# Minibinder variants against an HNH endonuclease

Target, HNH endonuclease: MNPLRPYMRFEIDKVFNLVKAAMHAEAMKRGYGRALYQDCYTGQTWNGGESYDYEHIYGAEWVHSAYKHLLTDEQIALVVNCPENVAITSRAINQSKGKTDPEVWFANPRNIENHRIDLKLALSNIKKAKVGIEKKVKELTR

Starting binder: DNSFGESVFEFYARILRMLFETAARDGRIPRELAQRQARRGVEVADGDPDGLVDAYQRLLEYLRRQ

Co-folded model of the target and the binder:
Amino acid sequence: MNPLRPYMRFEIDKVFNLVKAAMHAEAMKRGYGRALYQDCYTGQTWNGGESYDYEHIYGAEWVHSAYKHLLTDEQIALVVNCPENVAITSRAINQSKGKTDPEVWFANPRNIENHRIDLKLALSNIKKAKVGIEKKVKELTR
Amino acid sequence: DNSFGESVFEFYARILRMLFETAARDGRIPRELAQRQARRGVEVADGDPDGLVDAYQRLLEYLRRQ
């Protein structure tokens, strides 16, 4: 196991790909053969082929910074990829948010306005992600 | 032993205060007004997280139109 930032990405992506596959299969059931998702920040519906991305609500950088003294890189990959922290949003929002702390990105009124964020939905999903991360960390350290 | 013990209401209040502080830093609203409206929103919501968001959304929409 390598604690260096680039090698941690490989471990995170491995778990992420498994989560994405499971989410895609479930979305195909909802869409009767086409993936059907709801955007976790705007509430819009996404269909297969549209410009959406799988999103970590709290990114790998955030989780690593918060838990590097408590968790291994492998455990961080499991926390980053907990179900509450993986969702769907537009490619545009995902790219704009990038590695930024979601609590900072969503506290910027320009981002809310420019991307037509449904603030109630977004805050609800961000809080659920943070709680899910905390729950997963407790499970791994118990 | 970290800050993740916040209630939903506390989390929303913290993020929404940051939102108004950012607007104040950007010159969109005077800082004193942002702080007063943040405190007012908490009072009006009476512990209801959804009510808190609704109050702040109405204020943010008003500010966007100036």
């Amino acid at each position: 196991m390598n604690p260096l930032r680039p090698y941690m990405r490989f471990e995170i992506d491995k778990v992420f790909n498994l989560v994405k596959a499971a989410m895609h299969a479930e979305a195909m059931k909802r869409g009767y053969g086409r993936a059907l998702y709801q955007d976790c920040y705007t509430g819009q519906t996404w269909n297969g082929g549209e410009s959406y991305d799988y999103e970590h609500i709290y990114g790998a950088e955030w989780v690593h910074s918060a838990y590097k003294h408590l968790l291994t890189d492998e455990q961080i990959a499991l926390v980053v990829n907990c179900p509450e922290n993986v969702a769907i949003t537009s490619r545009a929002i995902n790219q704009s948010k990038g590695k930024t702390d979601p609590e900072v990105w969503f506290a910027n009124p320009r981002n809310i306005e420019n991307h037509r964020i449904d603030l109630k939905l977004a805050l609800s999903n961000i809080k659920k992600a943070k709680v899910g991360i905390e729950k997963k960390v407790k499970e791994l350290t118990r | 032993d970290n800050s993740f013990g916040e209630s939903v209401f506390e989390f929303y209040a913290r993020i929404l205060r940051m939102l108004f502080e950012t607007a104040a830093r950007d010159g969109r609203i005077p800082r004193e007004l942002a702080q007063r409206q943040a405190r007012r929103g908490v009072e009006v919501a009476d512990g209801d997280p959804d009510g808190l968001v609704d109050a702040y959304q109405r204020l943010l929409e008003y500010l966007r139109r100036q």

All structures and binding effects described here come from computation, not from experiment.

Mutant 1. The predicted effect of p.Phe11Leu on binding is strongly detrimental, and the starting binder remains the current lead. Phe11, in binder helix 1, rests against target Glu103, Ile126 and Lys127. Leucine no longer reaches Ile126, and binder Thr22 loses target Asn108. The smaller side chain probably underfills the space that the ring occupies.

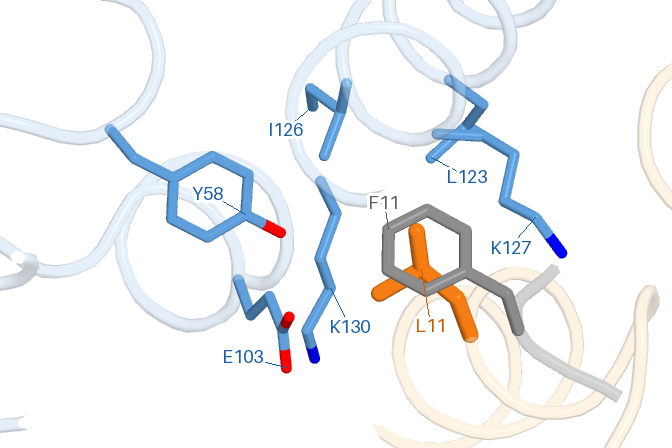
p.Phe11Leu near target Glu103, Ile126 and Lys127, with the old side chain gray, the new one orange and target residues blue. The close-ups each come from a single predicted structure, whose polar contacts are dashed; some don't hold up in repeat predictions, and the text doesn't count them.

Mutant 2. Applied to the current lead, p.Phe4Trp yields a binder of about equal predicted affinity and is not kept. This binder loop residue trades contact with target Glu134 for Lys138, apparently an even exchange.

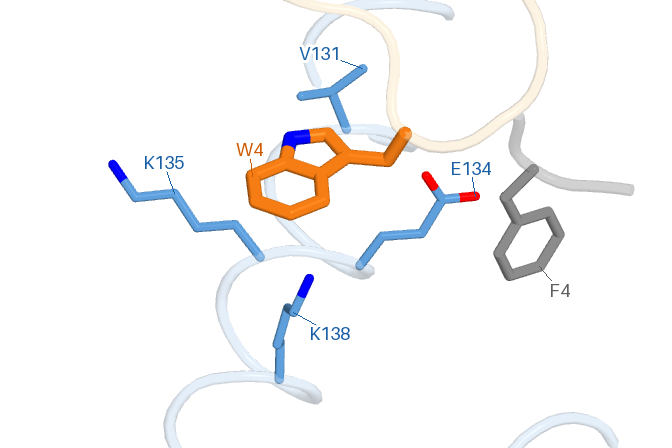
p.Phe4Trp near target Glu134 and Lys138, with the old binder laid onto the new pose.

Mutant 3. Introduced together, p.Met18Tyr, p.Asp50Ser and p.Asp54Phe leave computed affinity about the same and are not kept. In binder helix 1, Tyr18 retains methionine's contact with target Ala107 but loses Val104. In helix 3, Ser50 and Phe54 give up the aspartates' contacts with target Lys120, marginal in the case of Asp54. Either these contacts matter little or the edits offset one another.

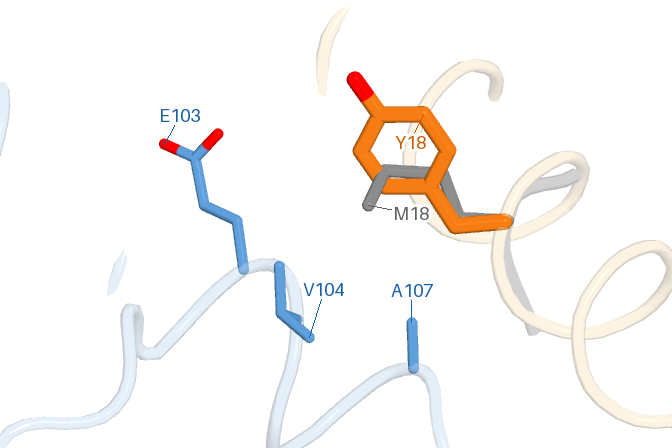
p.Met18Tyr beside target Glu103, Val104 and Ala107.

Mutant 4. The combined effect of p.Glu6Tyr, p.Leu19Asp and p.Thr22His on modelled binding is severely detrimental, so the current lead stands. In the lead, loop residue Glu6 makes a backbone hydrogen bond with target Lys127, while Leu19 and Thr22 of helix 1 cover target Ala107, Asn108 and Pro109. The mutant cannot be placed reliably. Burying a charge at position 19 is a plausible cause, but no edit is isolated.

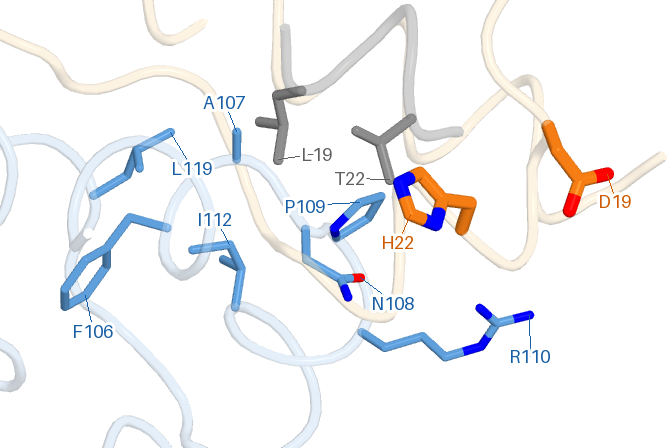
p.Leu19Asp and p.Thr22His laid onto the earlier design's pose, near target Ala107, Asn108 and Pro109.

Mutant 5. The edit p.Phe11Asp yields a binder predicted to be far looser and is dropped. No dependable binding arrangement emerges. A short carboxylate would leave target Ile126 uncovered and bring negative charge close to target Glu103, both likely costs.

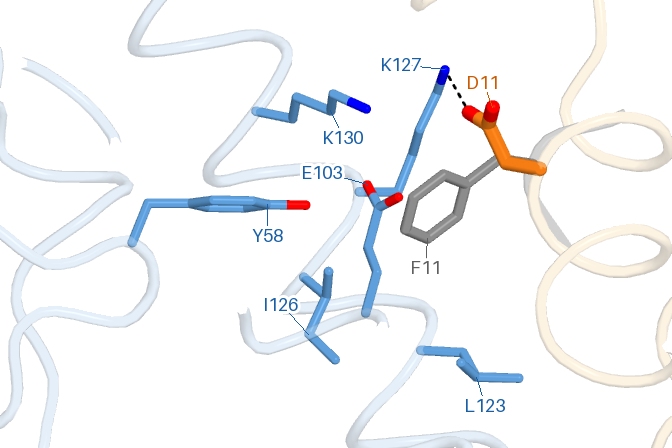
p.Phe11Asp among target Tyr58, Glu103, Ile126 and Lys127.

Mutant 6. Introduced into the binder, p.Arg14Gln gives a predicted affinity that is conserved, and the current lead stays. Arg14 in binder helix 1 forms a salt bridge with target Glu103 but also lies near the positive target Lys130. Glutamine only grazes Glu103. Removing attraction and repulsion together may leave the balance unchanged.

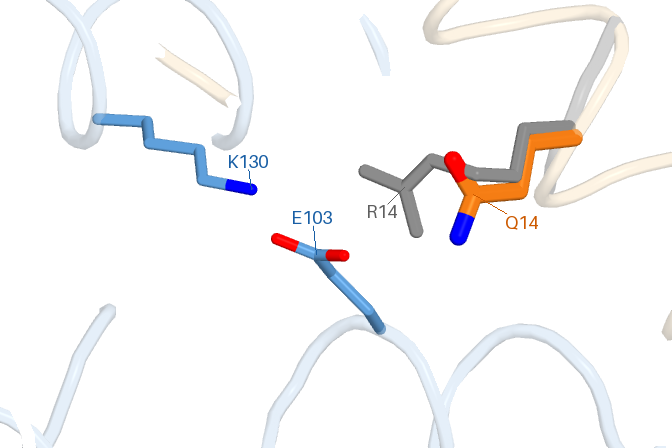
p.Arg14Gln with target Glu103 and Lys130.

Mutant 7. The computed effect of p.Leu60Phe on binding is neutral, and the edit is not kept. Leu60 in binder helix 3 has no stable target contact here, whereas phenylalanine reaches target Pro109. Binder Leu19 also gains target Leu119, while binder Met18 loses target Val104. Packing seems to be redistributed without net benefit.

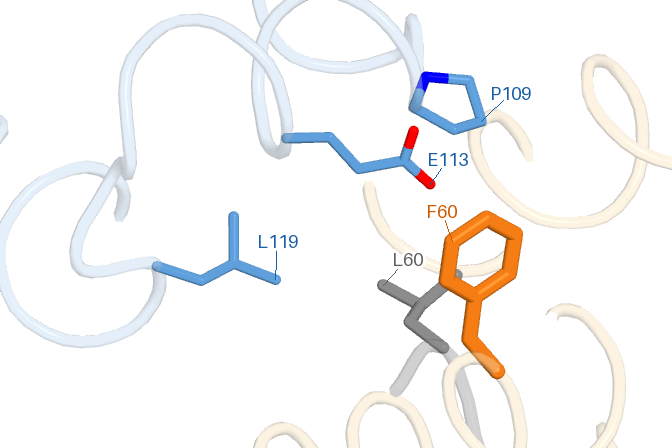
p.Leu60Phe near target Pro109, Glu113 and Leu119.

Mutant 8. Applied together, p.Ala23Asp, p.Asp54Gln and p.Leu60Phe yield a much looser binder in the prediction and are discarded. In the current lead, Ala23 of helix 1 brushes target Pro109, and Asp54 brushes target Lys120. The mutant's placement is uncertain. Since Phe60 alone is tolerated, suspicion falls on the other edits or the combination, perhaps on the new charge beside the nonpolar proline.

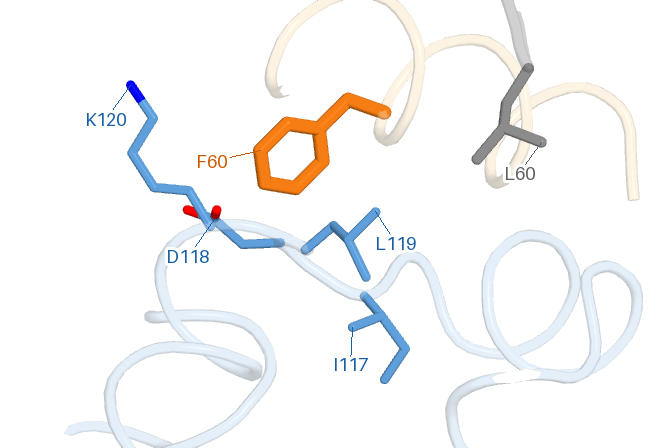
p.Leu60Phe laid onto the earlier design's pose, with target Ile117, Asp118, Leu119 and Lys120.

Mutant 9. With p.Asp26Tyr, expected affinity is conserved, and the current lead is unchanged. Asp26 in binder helix 1 makes no lasting target contact. Tyrosine lies against target Asn108 and hydrogen-bonds to it, but such a bond may merely replace one with water.

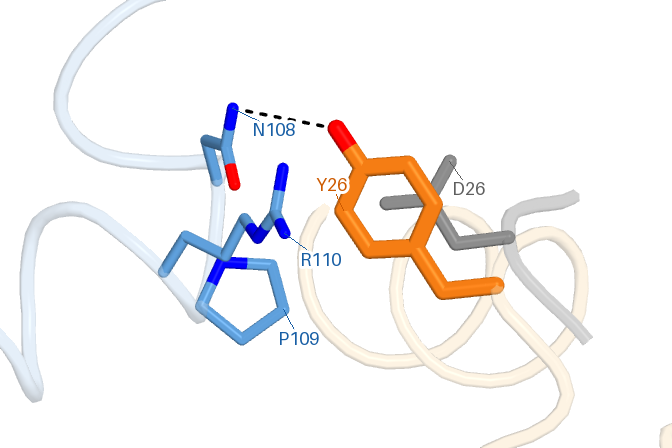
p.Asp26Tyr beside target Asn108, Pro109 and Arg110.

Mutant 10. The effect of p.Val8Gln on predicted binding is neutral, and valine stays. Val8 in binder helix 1 leans on target Lys127, which glutamine hardly reaches. This suggests that valine's packing contributes little.

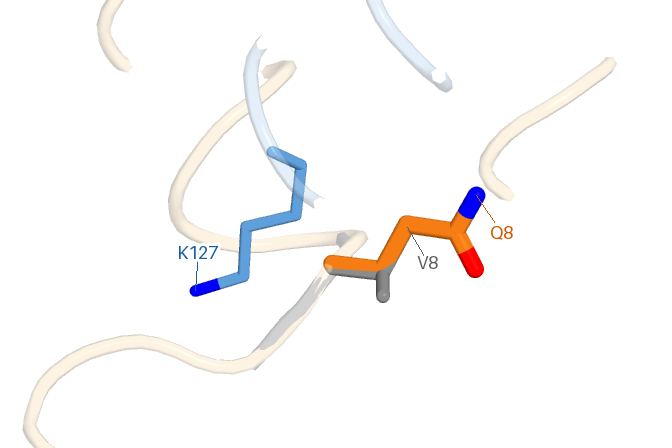
p.Val8Gln next to target Lys127.

Mutant 11. Applied to this binder, p.Asn2Tyr yields a modelled equivalent of the current lead and is not adopted. Binder loop residue Asn2 skims target Tyr67 and Glu134, whereas tyrosine finds no steady partner. Neighbouring Ser3 gains contact with target Val131 and a hydrogen bond to Glu134, with no evident benefit.

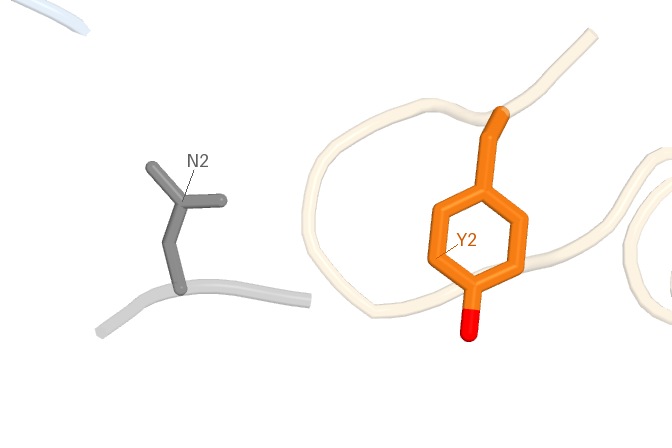
p.Asn2Tyr, with the old binder laid onto the new pose and no target residue close enough to draw.

Mutant 12. Introducing p.Phe4Tyr leaves computed affinity essentially unchanged, so the current lead stands. Tyrosine keeps the contact with target Glu134 and adds Lys138. As with tryptophan, the choice of ring in this binder loop appears unimportant.

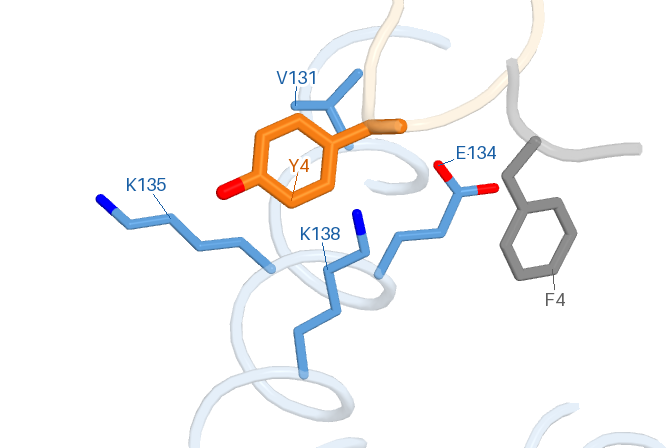
p.Phe4Tyr near target Glu134 and Lys138, with the old binder superposed on the new pose.

Mutant 13. The modelled effect of p.Asp26Trp on binding is neutral, and the edit is set aside. Tryptophan spreads over target Asn108, Pro109 and Arg110, while binder Thr22 loses Asn108. With either aromatic residue at binder position 26, added contact brings no predicted gain.

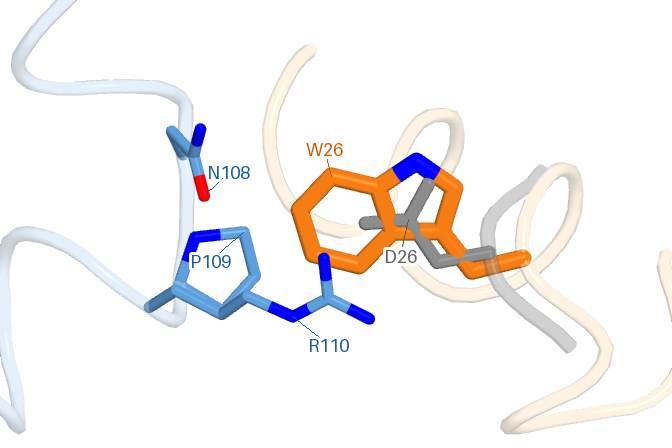
p.Asp26Trp with target Asn108, Pro109 and Arg110.

Mutant 14. Applied to the current lead, p.Phe11Ile yields far looser predicted binding and is rejected. The mutant has no well-defined position on the target. Isoleucine is hydrophobic, but its branched shape probably cannot reproduce the flat ring's fit against target Glu103, Ile126 and Lys127.

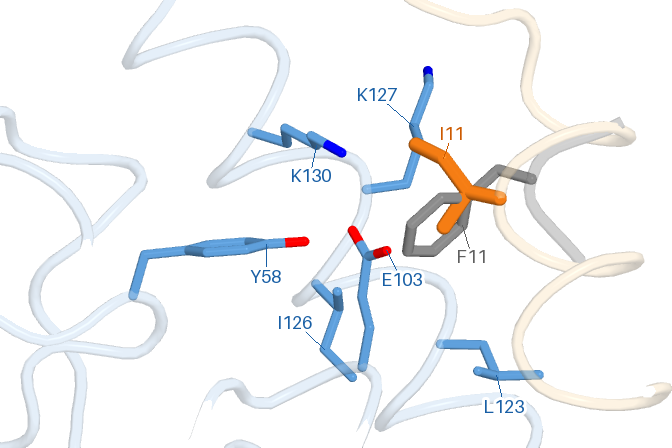
p.Phe11Ile among target Glu103, Leu123, Ile126 and Lys127.

Mutant 15. Introduced into the binder, p.Phe11Ala gives an expected affinity that is severely compromised, and phenylalanine stays. Only a methyl group remains where the ring meets target Ile126 and Lys127, and the complex cannot be modelled with confidence. Taken with leucine, aspartate and isoleucine, this points to a need for the ring's size and shape.

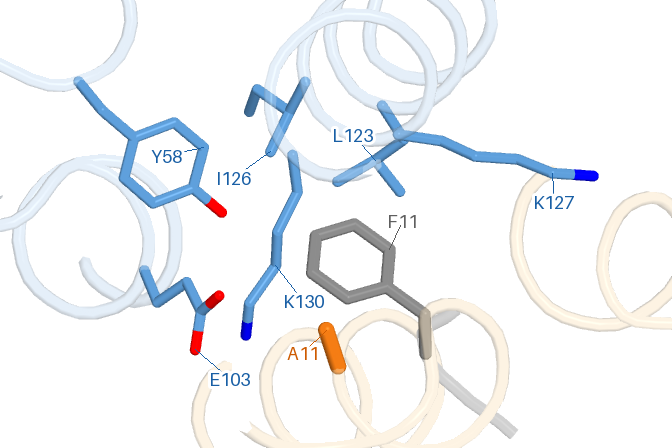
p.Phe11Ala among target Tyr58, Glu103, Ile126 and Lys127.

Mutant 16. The joint effect of p.Phe4Asp, p.Val8Asp and p.Arg17Leu on predicted binding is favorable, and this mutant becomes the current lead. Binder Asp8 forms a salt bridge with target Lys127, where valine offers only packing. Asp4 gives up the ring's contact with target Glu134, and position 17 in helix 1 has no stable target contact before or after. The salt bridge is an appealing explanation, since uncharged Gln8 brings no gain, but the edits are not tested separately.

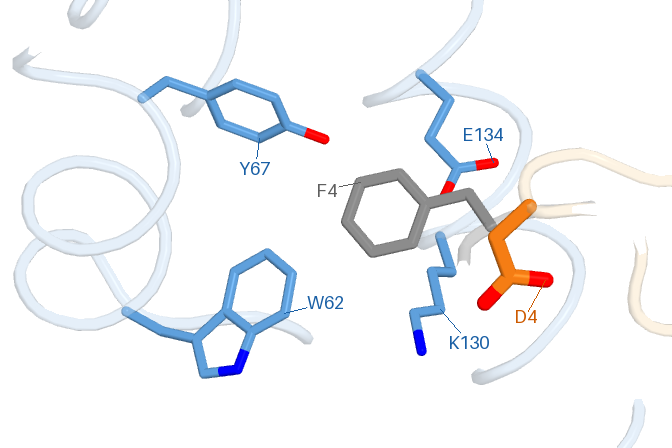
p.Phe4Asp with target Trp62, Tyr67, Lys130 and Glu134.

Mutant 17. Applied to the new lead, p.Thr22Tyr yields a looser binder by computation and is not kept. Tyrosine lies against target Ala107, Asn108 and Pro109 but lacks threonine's hydrogen bond to the Ala107 backbone. Binder Ile15 gains target Ala107, and binder Met18 loses target Val104. The cost may come from the missing bond or from fitting a bulky ring into close quarters.

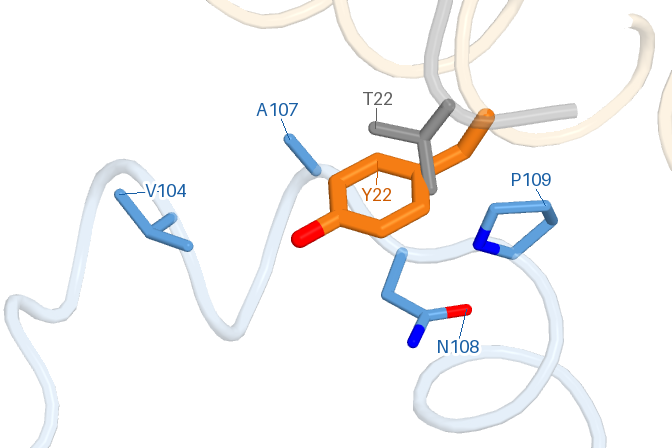
p.Thr22Tyr beside target Val104, Ala107, Asn108 and Pro109.

Mutant 18. Introduced together, p.Asn2Gln, p.Asp4Trp and p.Met18Gln give a predicted affinity that is badly compromised, and none is kept. Binder position 2 still lacks a steady partner, Trp4 meets target Lys138, and Gln18 keeps target Ala107 but loses Val104. Mutants 3 and 7 lose Val104 without harm, so that contact alone does not explain the drop. A polar amide may suit this nonpolar patch poorly, though the other edits could contribute.

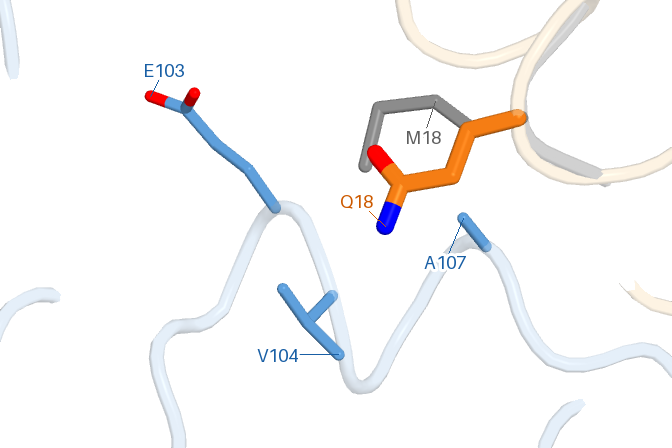
p.Met18Gln near target Glu103, Val104 and Ala107.

Mutant 19. The effect of p.Leu19Ala on computed binding is favorable, making this mutant the current lead. Leucine spans target Ala107, Asn108 and Pro109, while alanine touches only Ala107. Binder Ile15 gains target Ala107, and Met18 moves from target Val104 to Glu103. In binder helix 3, Tyr56 leaves target Leu123 and hydrogen-bonds to the backbone of target Phe106. The smaller residue probably lets the helices settle differently. Binder Thr22 loses its hydrogen bond to target Ala107, so that bond appears dispensable here.

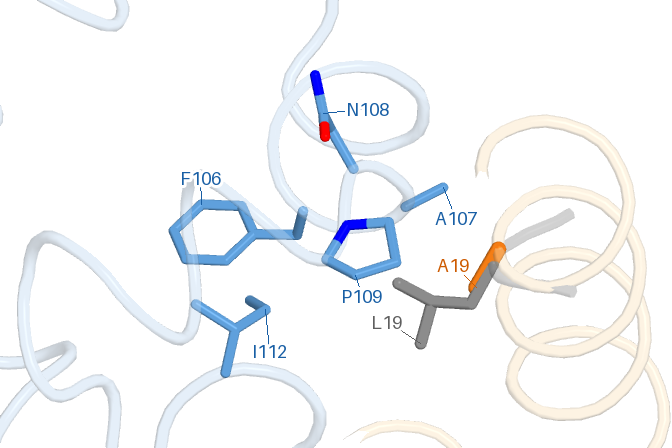
p.Leu19Ala with target Phe106, Ala107, Asn108, Pro109 and Ile112.

The best design overall is mutant 19, which carries p.Phe4Asp, p.Val8Asp, p.Arg17Leu and p.Leu19Ala and is predicted to bind far better than the starting binder.

Final sequence: DNSDGESDFEFYARILLMAFETAARDGRIPRELAQRQARRGVEVADGDPDGLVDAYQRLLEYLRRQ

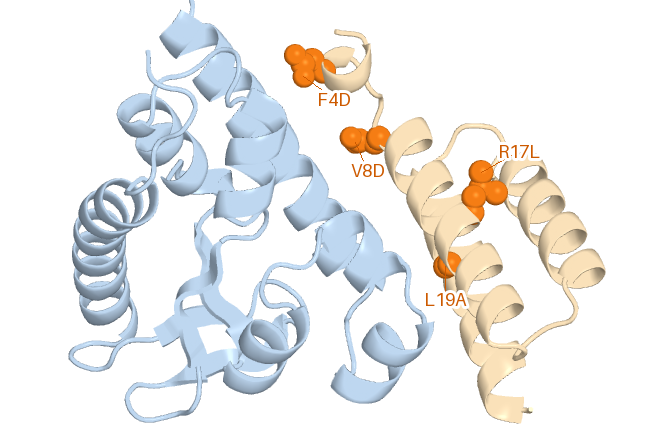
The whole final complex, with the target pale blue, the binder pale orange and side chains that differ from the start as orange spheres.

Against this target, the predictions favor a binder whose helix 1 sets Phe11 against target Glu103, Ile126 and Lys127, with Tyr12, Ile15 and Met18 extending the packing over target Leu123 and Ala107. Facing target Ala107 to Pro109, compact side chains are preferred: alanine at binder position 19 and threonine at 22. In the final model, helix 3 adds hydrophobic cover, with Tyr56, Leu60 and Leu63 gathered around target Pro109.

Complementary charges surround this core. Binder Asp8 pairs with target Lys127, Asp50 with Lys120, Arg28 with Glu113 and Arg14 with Glu103, although Arg14 and Asp50 appear replaceable in the starting binder. The predictions disfavor smaller, nonaromatic residues at binder position 11 and tyrosine at 22. Aspartate at 19 or 23 and glutamine at 18 are also suspect, though only from combined edits. New aromatic side chains at positions 2, 4, 26 and 60 offer no predicted advantage.